Target, the N-terminal domain-containing protein of the co-chaperone DjlA type from Idiomarina: MLQKLKTWLSTRVADESDTRPHFGSLDANETLSVILMMEIALADGKFEQSEHDYLVHELKRDFDQAKEAADEIITHAKMHVRDAASLQESTAPLKALAYADKVVLLESLWEVAYADGELDPLEESMLRKLADLLYVDHSDYIRCKLAAQESIG

Starting design, a 65-residue minibinder: SNSMRNILLAIMAGLIRMIIITRKEIRRIEKKGDDSDEAEERLEELEERLAFLMELLEDVEGDIQ

The predicted pose of the binder on its target:
């Protein structure tokens, strides 16, 4: 994943300035790739050891970082993102381990989808696919939708 | 493993959240009917971001399955 992010960034953003952040031995596009992946990983409001280990694996595989260097890079990226990521902390599903946590996660996404009072069929399709992968029953999926509609009103 | 699957599902949820937010901002700008160069630059930036997020979502879904 990190190499795909870096490749995408290198075709869209030229790094000719030292004003962009650099973590350890990473270049600016590599650093930005880690920041973006960290922002995505924190979307459920938690960064735990399993996410840390996943990022270490990605940094070793895609950016050739030894474990100690990877740990330091992740520490810097986590602090960078957490100072700016307060709205990610407002989405309460901490990890989709328990069924109730999966339902809370889905409800938080429905609240985002309904935030302007309009529902897009593509967005509903994405939420349905996620609910199926989480093993959330259809009846609870519909309850999440109705609960989000009422929270707006 | 269940740990890896849970990580990928969390990433998928975050991507969907970001996609929805990005799409709503695009629709908001389009509904205003603002034809300024500034609005056009913002729409282009948002559409590039959306295409990137959709590509990542496809990759993550593939890794879950």
């Amino acid at each position: 994943m990190l190499q795909k992010l870096k490749t995408w960034l290198s075709t869209r953003v030229a790094d000719e300035s030292d004003t962009r952040p650099h973590f350890g031995s990473l270049d600016a596009n590599e650093t930005l790739s880690v920041i973006l992946m960290m922002e995505i990983a924190l979307a459920d409001g938690k960064f735990e050891q399993s996410e840390h280990d996943y990022l270490v694996h990605e940094l070793k595989r895609d950016f050739d970082q030894a474990k100690e260097a990877a740990d330091e890079i992740i520490t810097h990226a986590k602090m960078h993102v957490r100072d700016a990521a307060s709205l990610q902390e407002s989405t309460a599903p901490l990890k989709a381990l328990a069924y109730a946590d999966k339902v809370v996660l889905l409800e938080s996404l429905w609240e985002v989808a309904y935030a302007d009072g309009e529902l897009d069929p593509l967005e509903e399709s994405m939420l349905r696919k996620l609910a199926d992968l989480l093993y959330v029953d259809h009846s609870d999926y519909i309850r999440c939708k109705l609960a989000a509609q009422e929270s707006i009103g | 493993s269940n740990s890896m699957r849970n990580i990928l599902l969390a990433i998928m949820a975050g991507l969907i959240r970001m996609i929805i937010i990005t799409r709503k901002e695009i629709r908001r700008i389009e509904k205003k009917g603002d034809d300024s160069d500034e609005a056009e630059e913002r729409l282009e930036e948002l559409e590039e971001r959306l295409a990137f997020l959709m590509e990542l979502l496809e990759d993550v879904e593939g890794d879950i399955q």

The site is largely helical. The binder's first helix lies along hydrophobic target residues, including Leu105, Leu109, Met126 and Leu130, and reaches an acidic patch at Asp116, Asp120 and Glu123. Its second helix meets the target's N-terminal helix. All structures and binding effects here come from computation, not from laboratory measurement. Each mutant is compared with the baseline, the best binder so far.

## Mutant 1

Binder Ala13 touches target Leu105, and binder Phe52 rests on target Leu5 and Trp8. How does Ala13Leu/Phe52Ser fare against the starting design?

Prediction: It fares far worse. The leucine reaches target Leu105, Leu109 and Leu130, while the serine has no lasting contact. Crowding at 13, lost aromatic packing at 52, or both could be responsible.

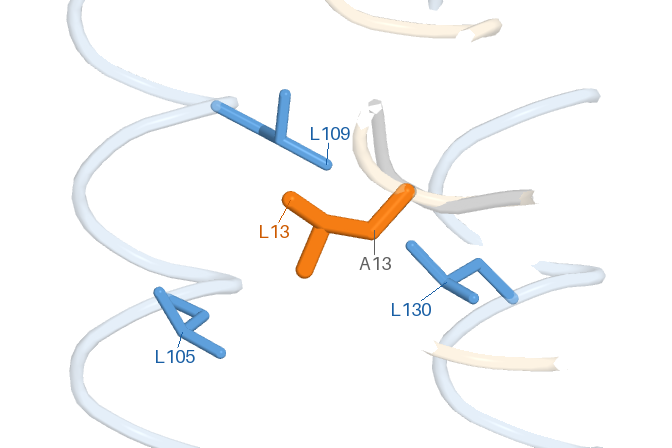
Ala13Leu, with the old side chain in gray, the new one in orange, and target Leu105, Leu109 and Leu130 in blue. Each close-up shows one of several predicted models, with close polar atoms joined by dashes; the text follows the consensus of the predictions, so the two can differ.

## Mutant 2

Binder Gly14 grazes target Ile40 and Ala43, while binder Phe52 lies against target Leu5 and Trp8. Is binding worse or better with Gly14Tyr/Phe52Met?

Prediction: Better, and both edits enter the baseline. The pose shifts, the tyrosine meets target Leu87, the methionine has no stable partner, and binder Ile7 leaves target Tyr54. The new ring may fill space that glycine leaves empty, though neither edit is tested alone.

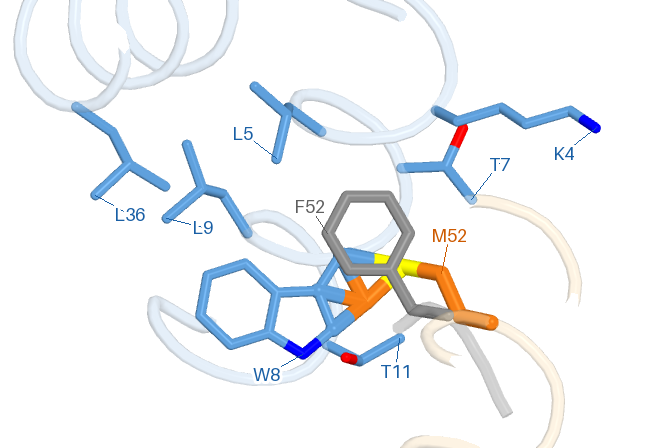
Phe52Met beside target Leu5, Thr7, Trp8 and Thr11.

## Mutant 3

Binder Ile7 now only brushes target Ile40, and binder Arg27 forms a salt bridge with target Glu123. True or false: Ile7Asn/Arg27Tyr binds less well than the baseline.

Prediction: True, it binds less well. Neither new side chain holds a contact, and the pose moves. Binder Lys24 picks up target Glu123, but binder Lys31 loses target Glu118. Removing a positive charge near the acidic patch may hurt, as may making position 7 polar.

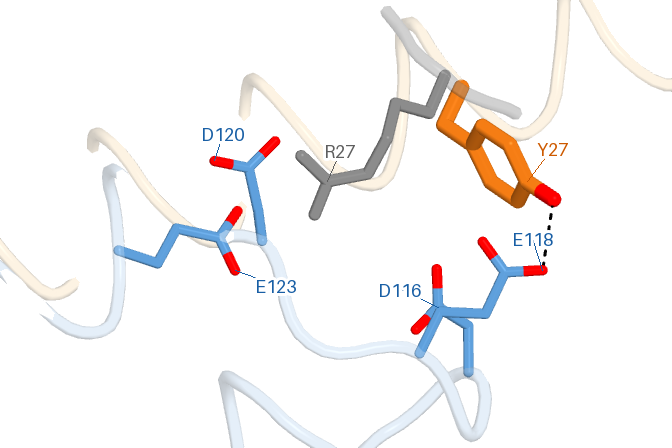
Arg27Tyr with target Asp116, Glu118, Asp120 and Glu123.

## Mutant 4

Binder Ile16 sits against target Met126 and Leu130, and binder Ile64 against target Leu133. If we make Ile16Trp/Ile64Val, do we lose affinity?

Prediction: Yes, affinity falls sharply. The tryptophan touches target Leu109, Met126 and Leu127 but not Leu130, and the valine hardly reaches target Leu133. Binder Met12 also loses target Lys129. The large ring plausibly disturbs a close fit along the first helix.

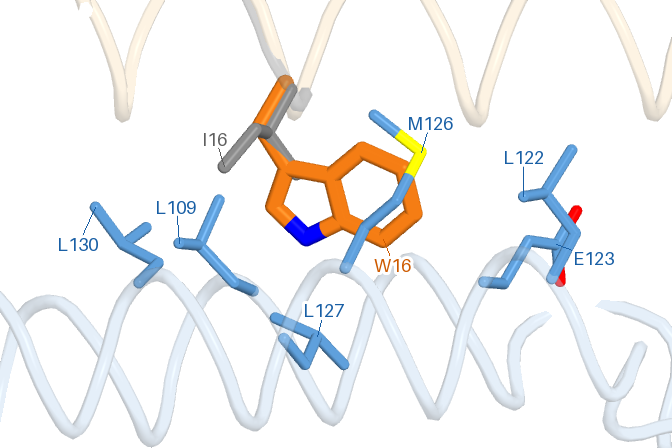
Ile16Trp among target Leu109, Met126, Leu127 and Leu130.

## Mutant 5

Binder Asn6 contacts target Leu97, while binder Met54 skims target Leu122 and Met126. How does Asn6Leu/Met54Tyr compare with the baseline?

Prediction: It fares much worse. The leucine switches to target Lys95, the tyrosine leans on target Leu122, and binder Arg5 loses its packing against target Tyr135. Disruption around position 6 or a poorly placed hydroxyl at 54 might explain it.

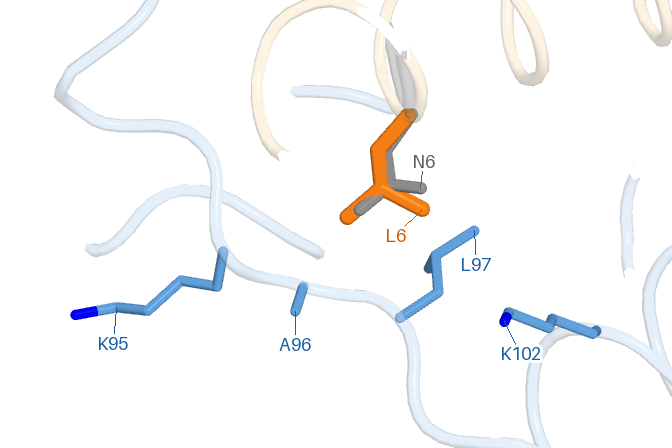
Asn6Leu near target Lys95, Ala96 and Leu97.

## Mutant 6

Arg49, on the binder's second helix, has no persistent target contact. Does Arg49Asp make binding worse or better?

Prediction: Neither; it is about unchanged, and the baseline stays. The aspartate also finds no partner, which probably explains why the charge reversal matters so little.

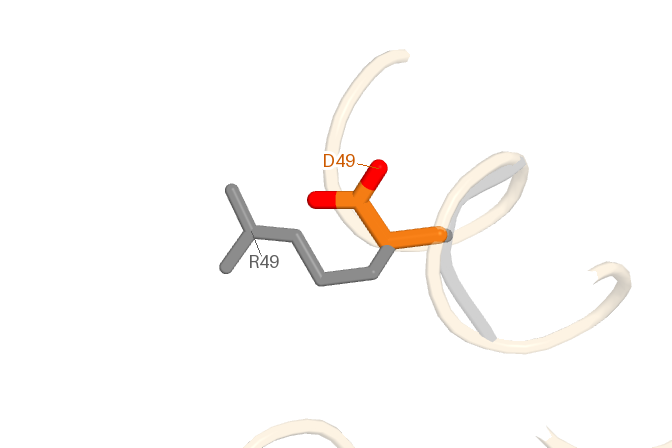
Arg49Asp, with no target residue near enough to draw.

## Mutant 7

Neither Arg49 nor Met52 of the binder steadily touches the target. True or false: Arg49Glu/Met52Glu weakens binding.

Prediction: False; it binds about as well, and the edits are not kept. Binder Glu49 forms a salt bridge with target Arg12, while binder Glu52 grazes target Thr7, Trp8 and Thr11. An ion pair at the rim may gain little over leaving both charges in water.

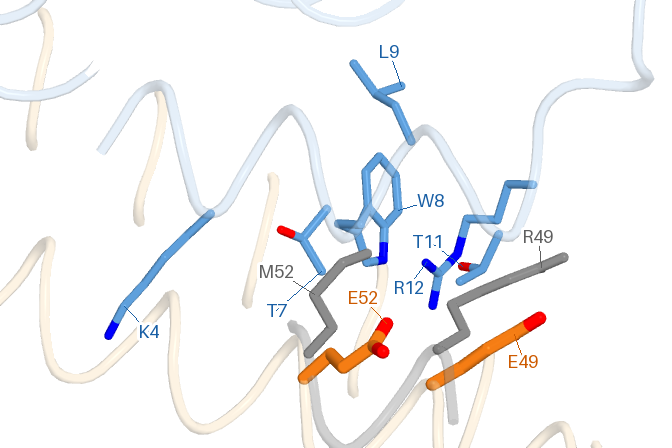
Arg49Glu/Met52Glu facing target Thr7, Trp8, Thr11 and Arg12.

## Mutant 8

Binder Met18, on the first helix, and Glu45, on the second, both lack stable target contacts. Does Met18Tyr/Glu45Asp cost affinity?

Prediction: No, affinity is roughly kept, and the baseline stands. The tyrosine just reaches target Leu87 and the aspartate stays free, so neither seems to add useful interface.

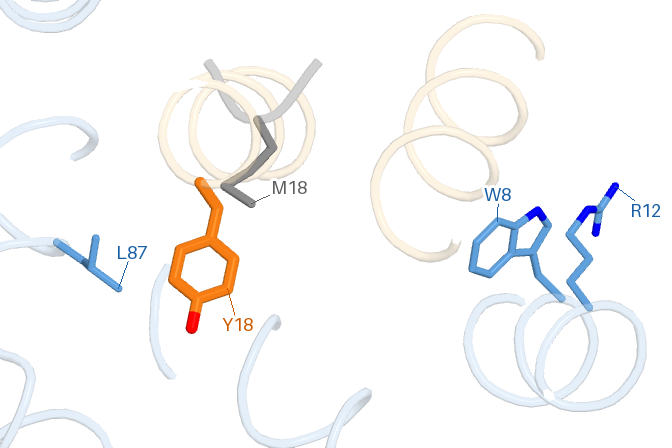
Met18Tyr with target Trp8, Arg12 and Leu87.

## Mutant 9

Binder Ile7 lightly touches target Ile40, as binder Leu56 does target Trp8. How does Ile7Phe/Leu56Ile fare?

Prediction: It fares better and becomes the baseline. The phenylalanine nestles among target Met37, Ile40, Ala41, Glu51 and Tyr54, and the isoleucine meets target Met1, Lys4 and Leu5. Binder Ser3 and the backbone of binder Met4 gain hydrogen bonds to target Ser50. Fuller packing likely helps, but the credit cannot be divided between the edits.

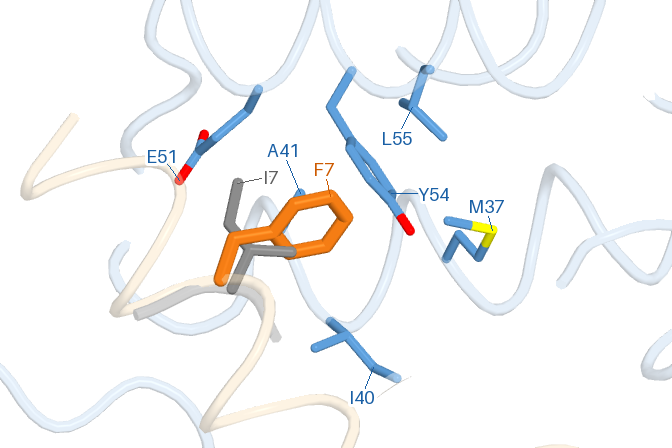
Ile7Phe among target Met37, Ile40, Ala41, Glu51 and Tyr54.

## Mutant 10

In this baseline, binder Met54 makes no lasting contact. Is binding worse or better with Met54Phe?

Prediction: Better, and the edit is carried forward. The ring settles against target Met126, and binder Ile56 gains target Trp8. Aromatic rings pair well with methionine, and this one probably extends the hydrophobic interface.

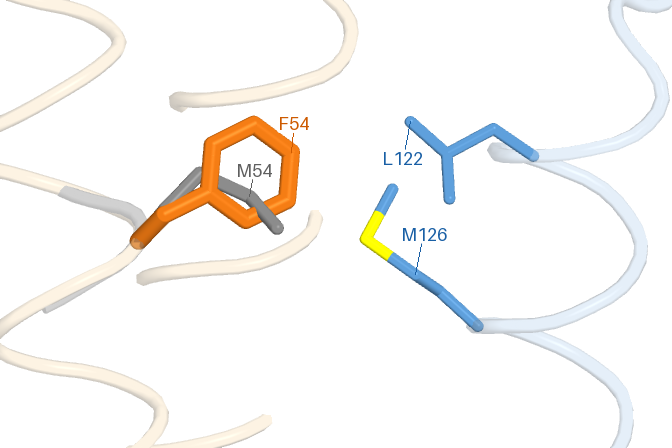
Met54Phe beside target Leu122 and Met126.

## Mutant 11

Binder Leu8 touches target Tyr54, and binder Ile56 touches target Met1, Lys4, Leu5 and Trp8. True or false: Leu8Val/Ile56Val no longer binds as well as the baseline.

Prediction: False; it binds about equally, though it is not adopted. Binder Val8 keeps target Tyr54, while binder Val56 keeps only target Lys4 and Leu5. New contacts, including a hydrogen bond from binder Asp59 to the backbone of target Met1, may offset the lost packing.

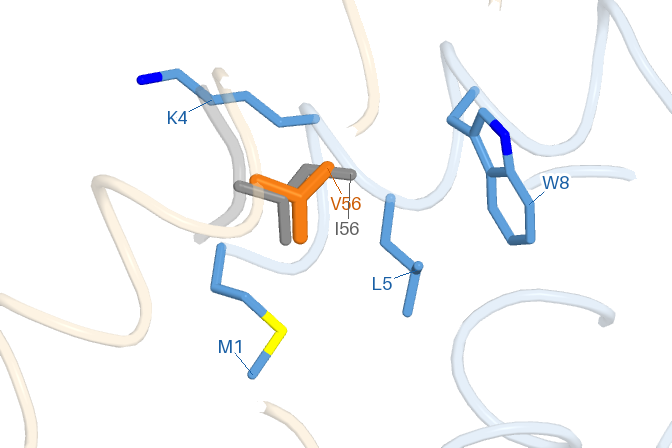
Ile56Val with target Met1, Lys4, Leu5 and Trp8.

## Mutant 12

Ser1, at the binder's tip, hydrogen-bonds to target Ser50, and binder Ala13 faces target Leu105. If we make Ser1Glu/Ala13Lys, do we lose affinity?

Prediction: Yes, a great deal. The glutamate has no steady partner, the lysine lies against target Leu105 and Leu109, and binder Ser3, Asn6 and Ala10 each lose a contact. Burying a charge among leucines is likely costly. Both enlargements of Ala13 accompany large losses, suggesting limited room, although each comes with another edit.

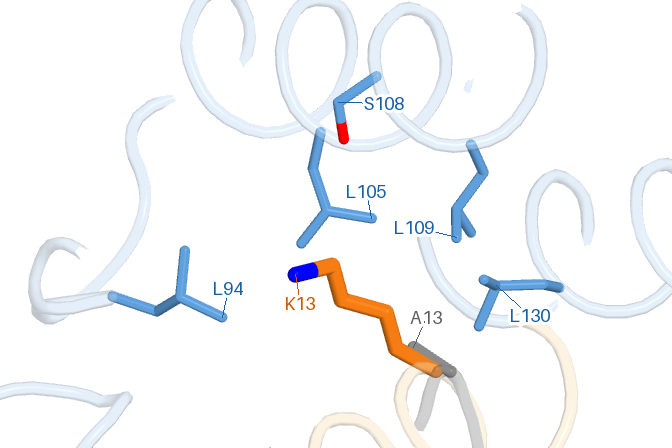
Ala13Lys among target Leu94, Leu105, Leu109 and Leu130.

## Mutant 13

Binder Ile11 contacts target Met1 and Ile40, while binder Arg27 pairs with target Asp116 and Glu123. How does Ile11Val/Arg27Ser compare with the baseline?

Prediction: It fares about equally, so the baseline holds. The valine meets target Met37 and Ile40, and the serine merely brushes target Asp116. The arginine's salt bridges appear dispensable, which suggests that their loss alone does not explain mutant 3.

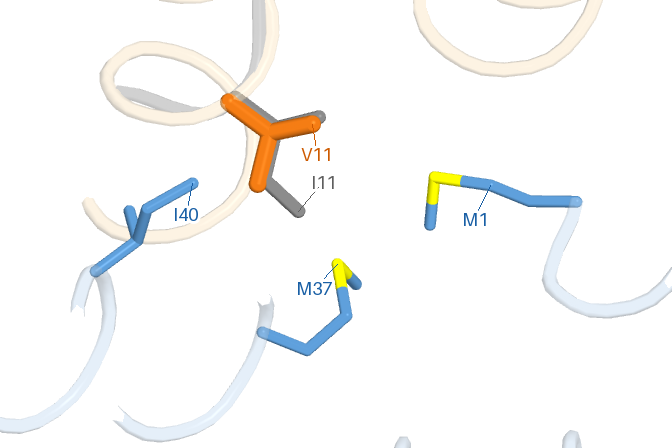
Ile11Val near target Met1, Met37 and Ile40.

## Mutant 14

Binder Arg23 forms salt bridges with target Asp120 and Glu123 and lies on target Leu122; binder Asp59 pairs with target Lys4. Is binding worse or better with Arg23Trp/Asp59Pro?

Prediction: Far worse. The tryptophan keeps the same neighbours and hydrogen-bonds to target Asp120, but the salt bridges at both positions vanish, and the proline scarcely reaches target Lys4. Lost charge pairing and proline's tendency to break helices are both plausible causes.

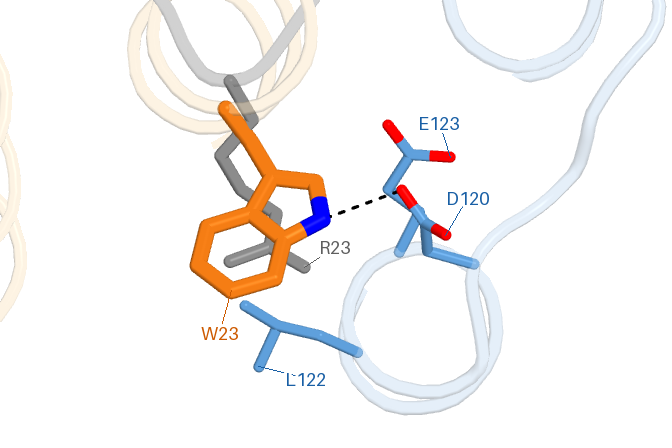
Arg23Trp with target Asp120, Leu122 and Glu123.

## Mutant 15

Binder Leu8 rests on target Tyr54. True or false: Leu8Tyr weakens binding.

Prediction: True, it binds less well. The ring still touches target Tyr54, but binder Ser1 and Ser3 lose hydrogen bonds to target Ser50 and Glu51, respectively. Since valine is tolerated here, the extra bulk may be displacing the binder's N-terminus.

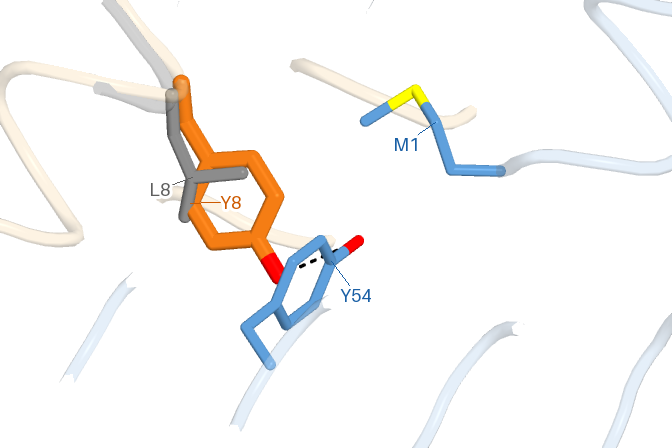
Leu8Tyr beside target Met1 and Tyr54.

## Mutant 16

Binder Ile20 fits against target Val112, Ala113 and Glu123. Do we lose affinity with Ile20Trp?

Prediction: Yes, affinity drops steeply. The tryptophan adds target Leu109, Met126 and Leu127 to those neighbours, while binder Arg23 loses target Leu122. The added contacts probably reflect crowding in a space that isoleucine already fills.

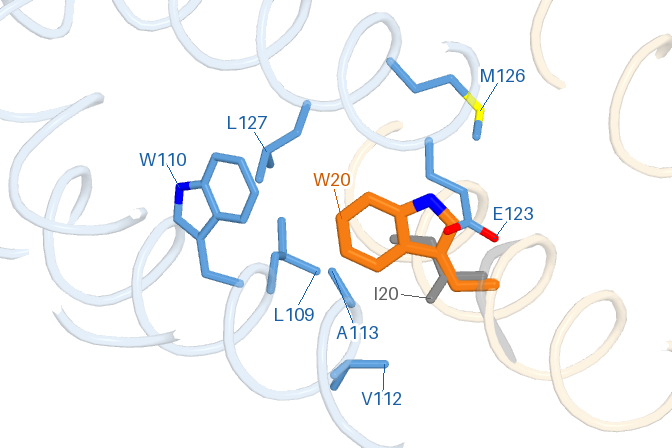
Ile20Trp among target Leu109, Val112, Ala113, Glu123, Met126 and Leu127.

## Mutant 17

Binder Phe7 contacts target Met37, Ile40, Ala41, Glu51 and Tyr54, and binder Phe54 covers target Met126. How does Phe7Val/Phe54Asp fare?

Prediction: It fares worse. The valine keeps target Ala41 and Glu51 and adds Lys95, but loses the other partners, and the aspartate holds no contact. Reduced hydrophobic packing at either position, or both, is the likely reason.

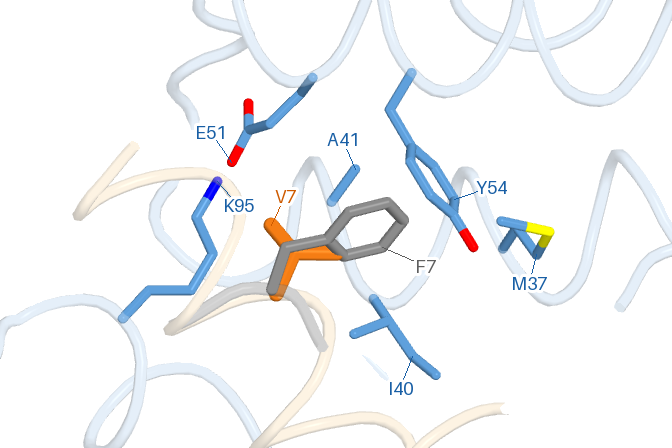
Phe7Val with target Met37, Ile40, Ala41, Glu51, Tyr54 and Lys95.

## What does this target want?

The best design is mutant 10, which carries Ile7Phe/Gly14Tyr/Phe52Met/Met54Phe/Leu56Ile and is predicted to bind far better than the starting design.

Its sequence: SNSMRNFLLAIMAYLIRMIIITRKEIRRIEKKGDDSDEAEERLEELEERLAMLFEILEDVEGDIQ

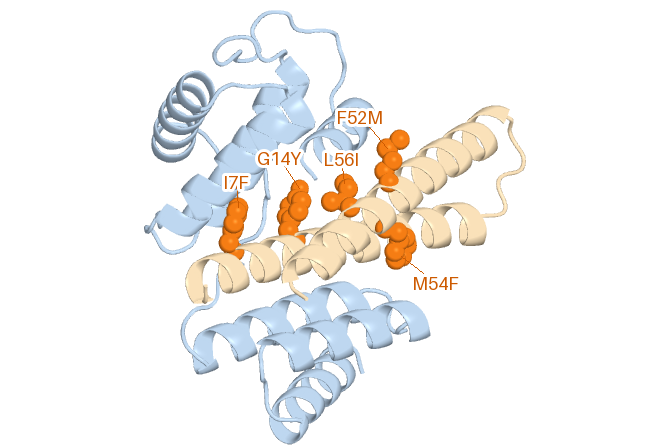
The final complex, with the target in pale blue, the binder in pale orange, and side chains that differ from the start as orange spheres.

The predictions favor a hydrophobic first helix with side chains sized to each spot. The best binder has aromatic rings at 7 and 14, positions where the earlier residues made little contact just before editing. In the final model, binder Tyr14 lies against target Trp8, Leu36, Ile40 and Leu94 and hydrogen-bonds to target Arg12. Elsewhere on that helix, the models favor a small alanine at 13, isoleucines at 16 and 20, and modest aliphatic residues at 8 and 11.

On the binder's second helix, they favor phenylalanine at 54, against target Met126, and a branched aliphatic residue at 56, against the target's N-terminus. Binder Arg23 and Lys24 complement the acidic patch, and binder Asp59 pairs with target Lys4, whereas the charges at binder positions 27 and 49 seem optional.

The clearest predicted penalties are for tryptophan at binder position 20 and tyrosine at 8. Paired edits also argue, less certainly, against enlarging 13 or 16, replacing Arg23, putting proline at 59, or removing the rings at 7 and 54.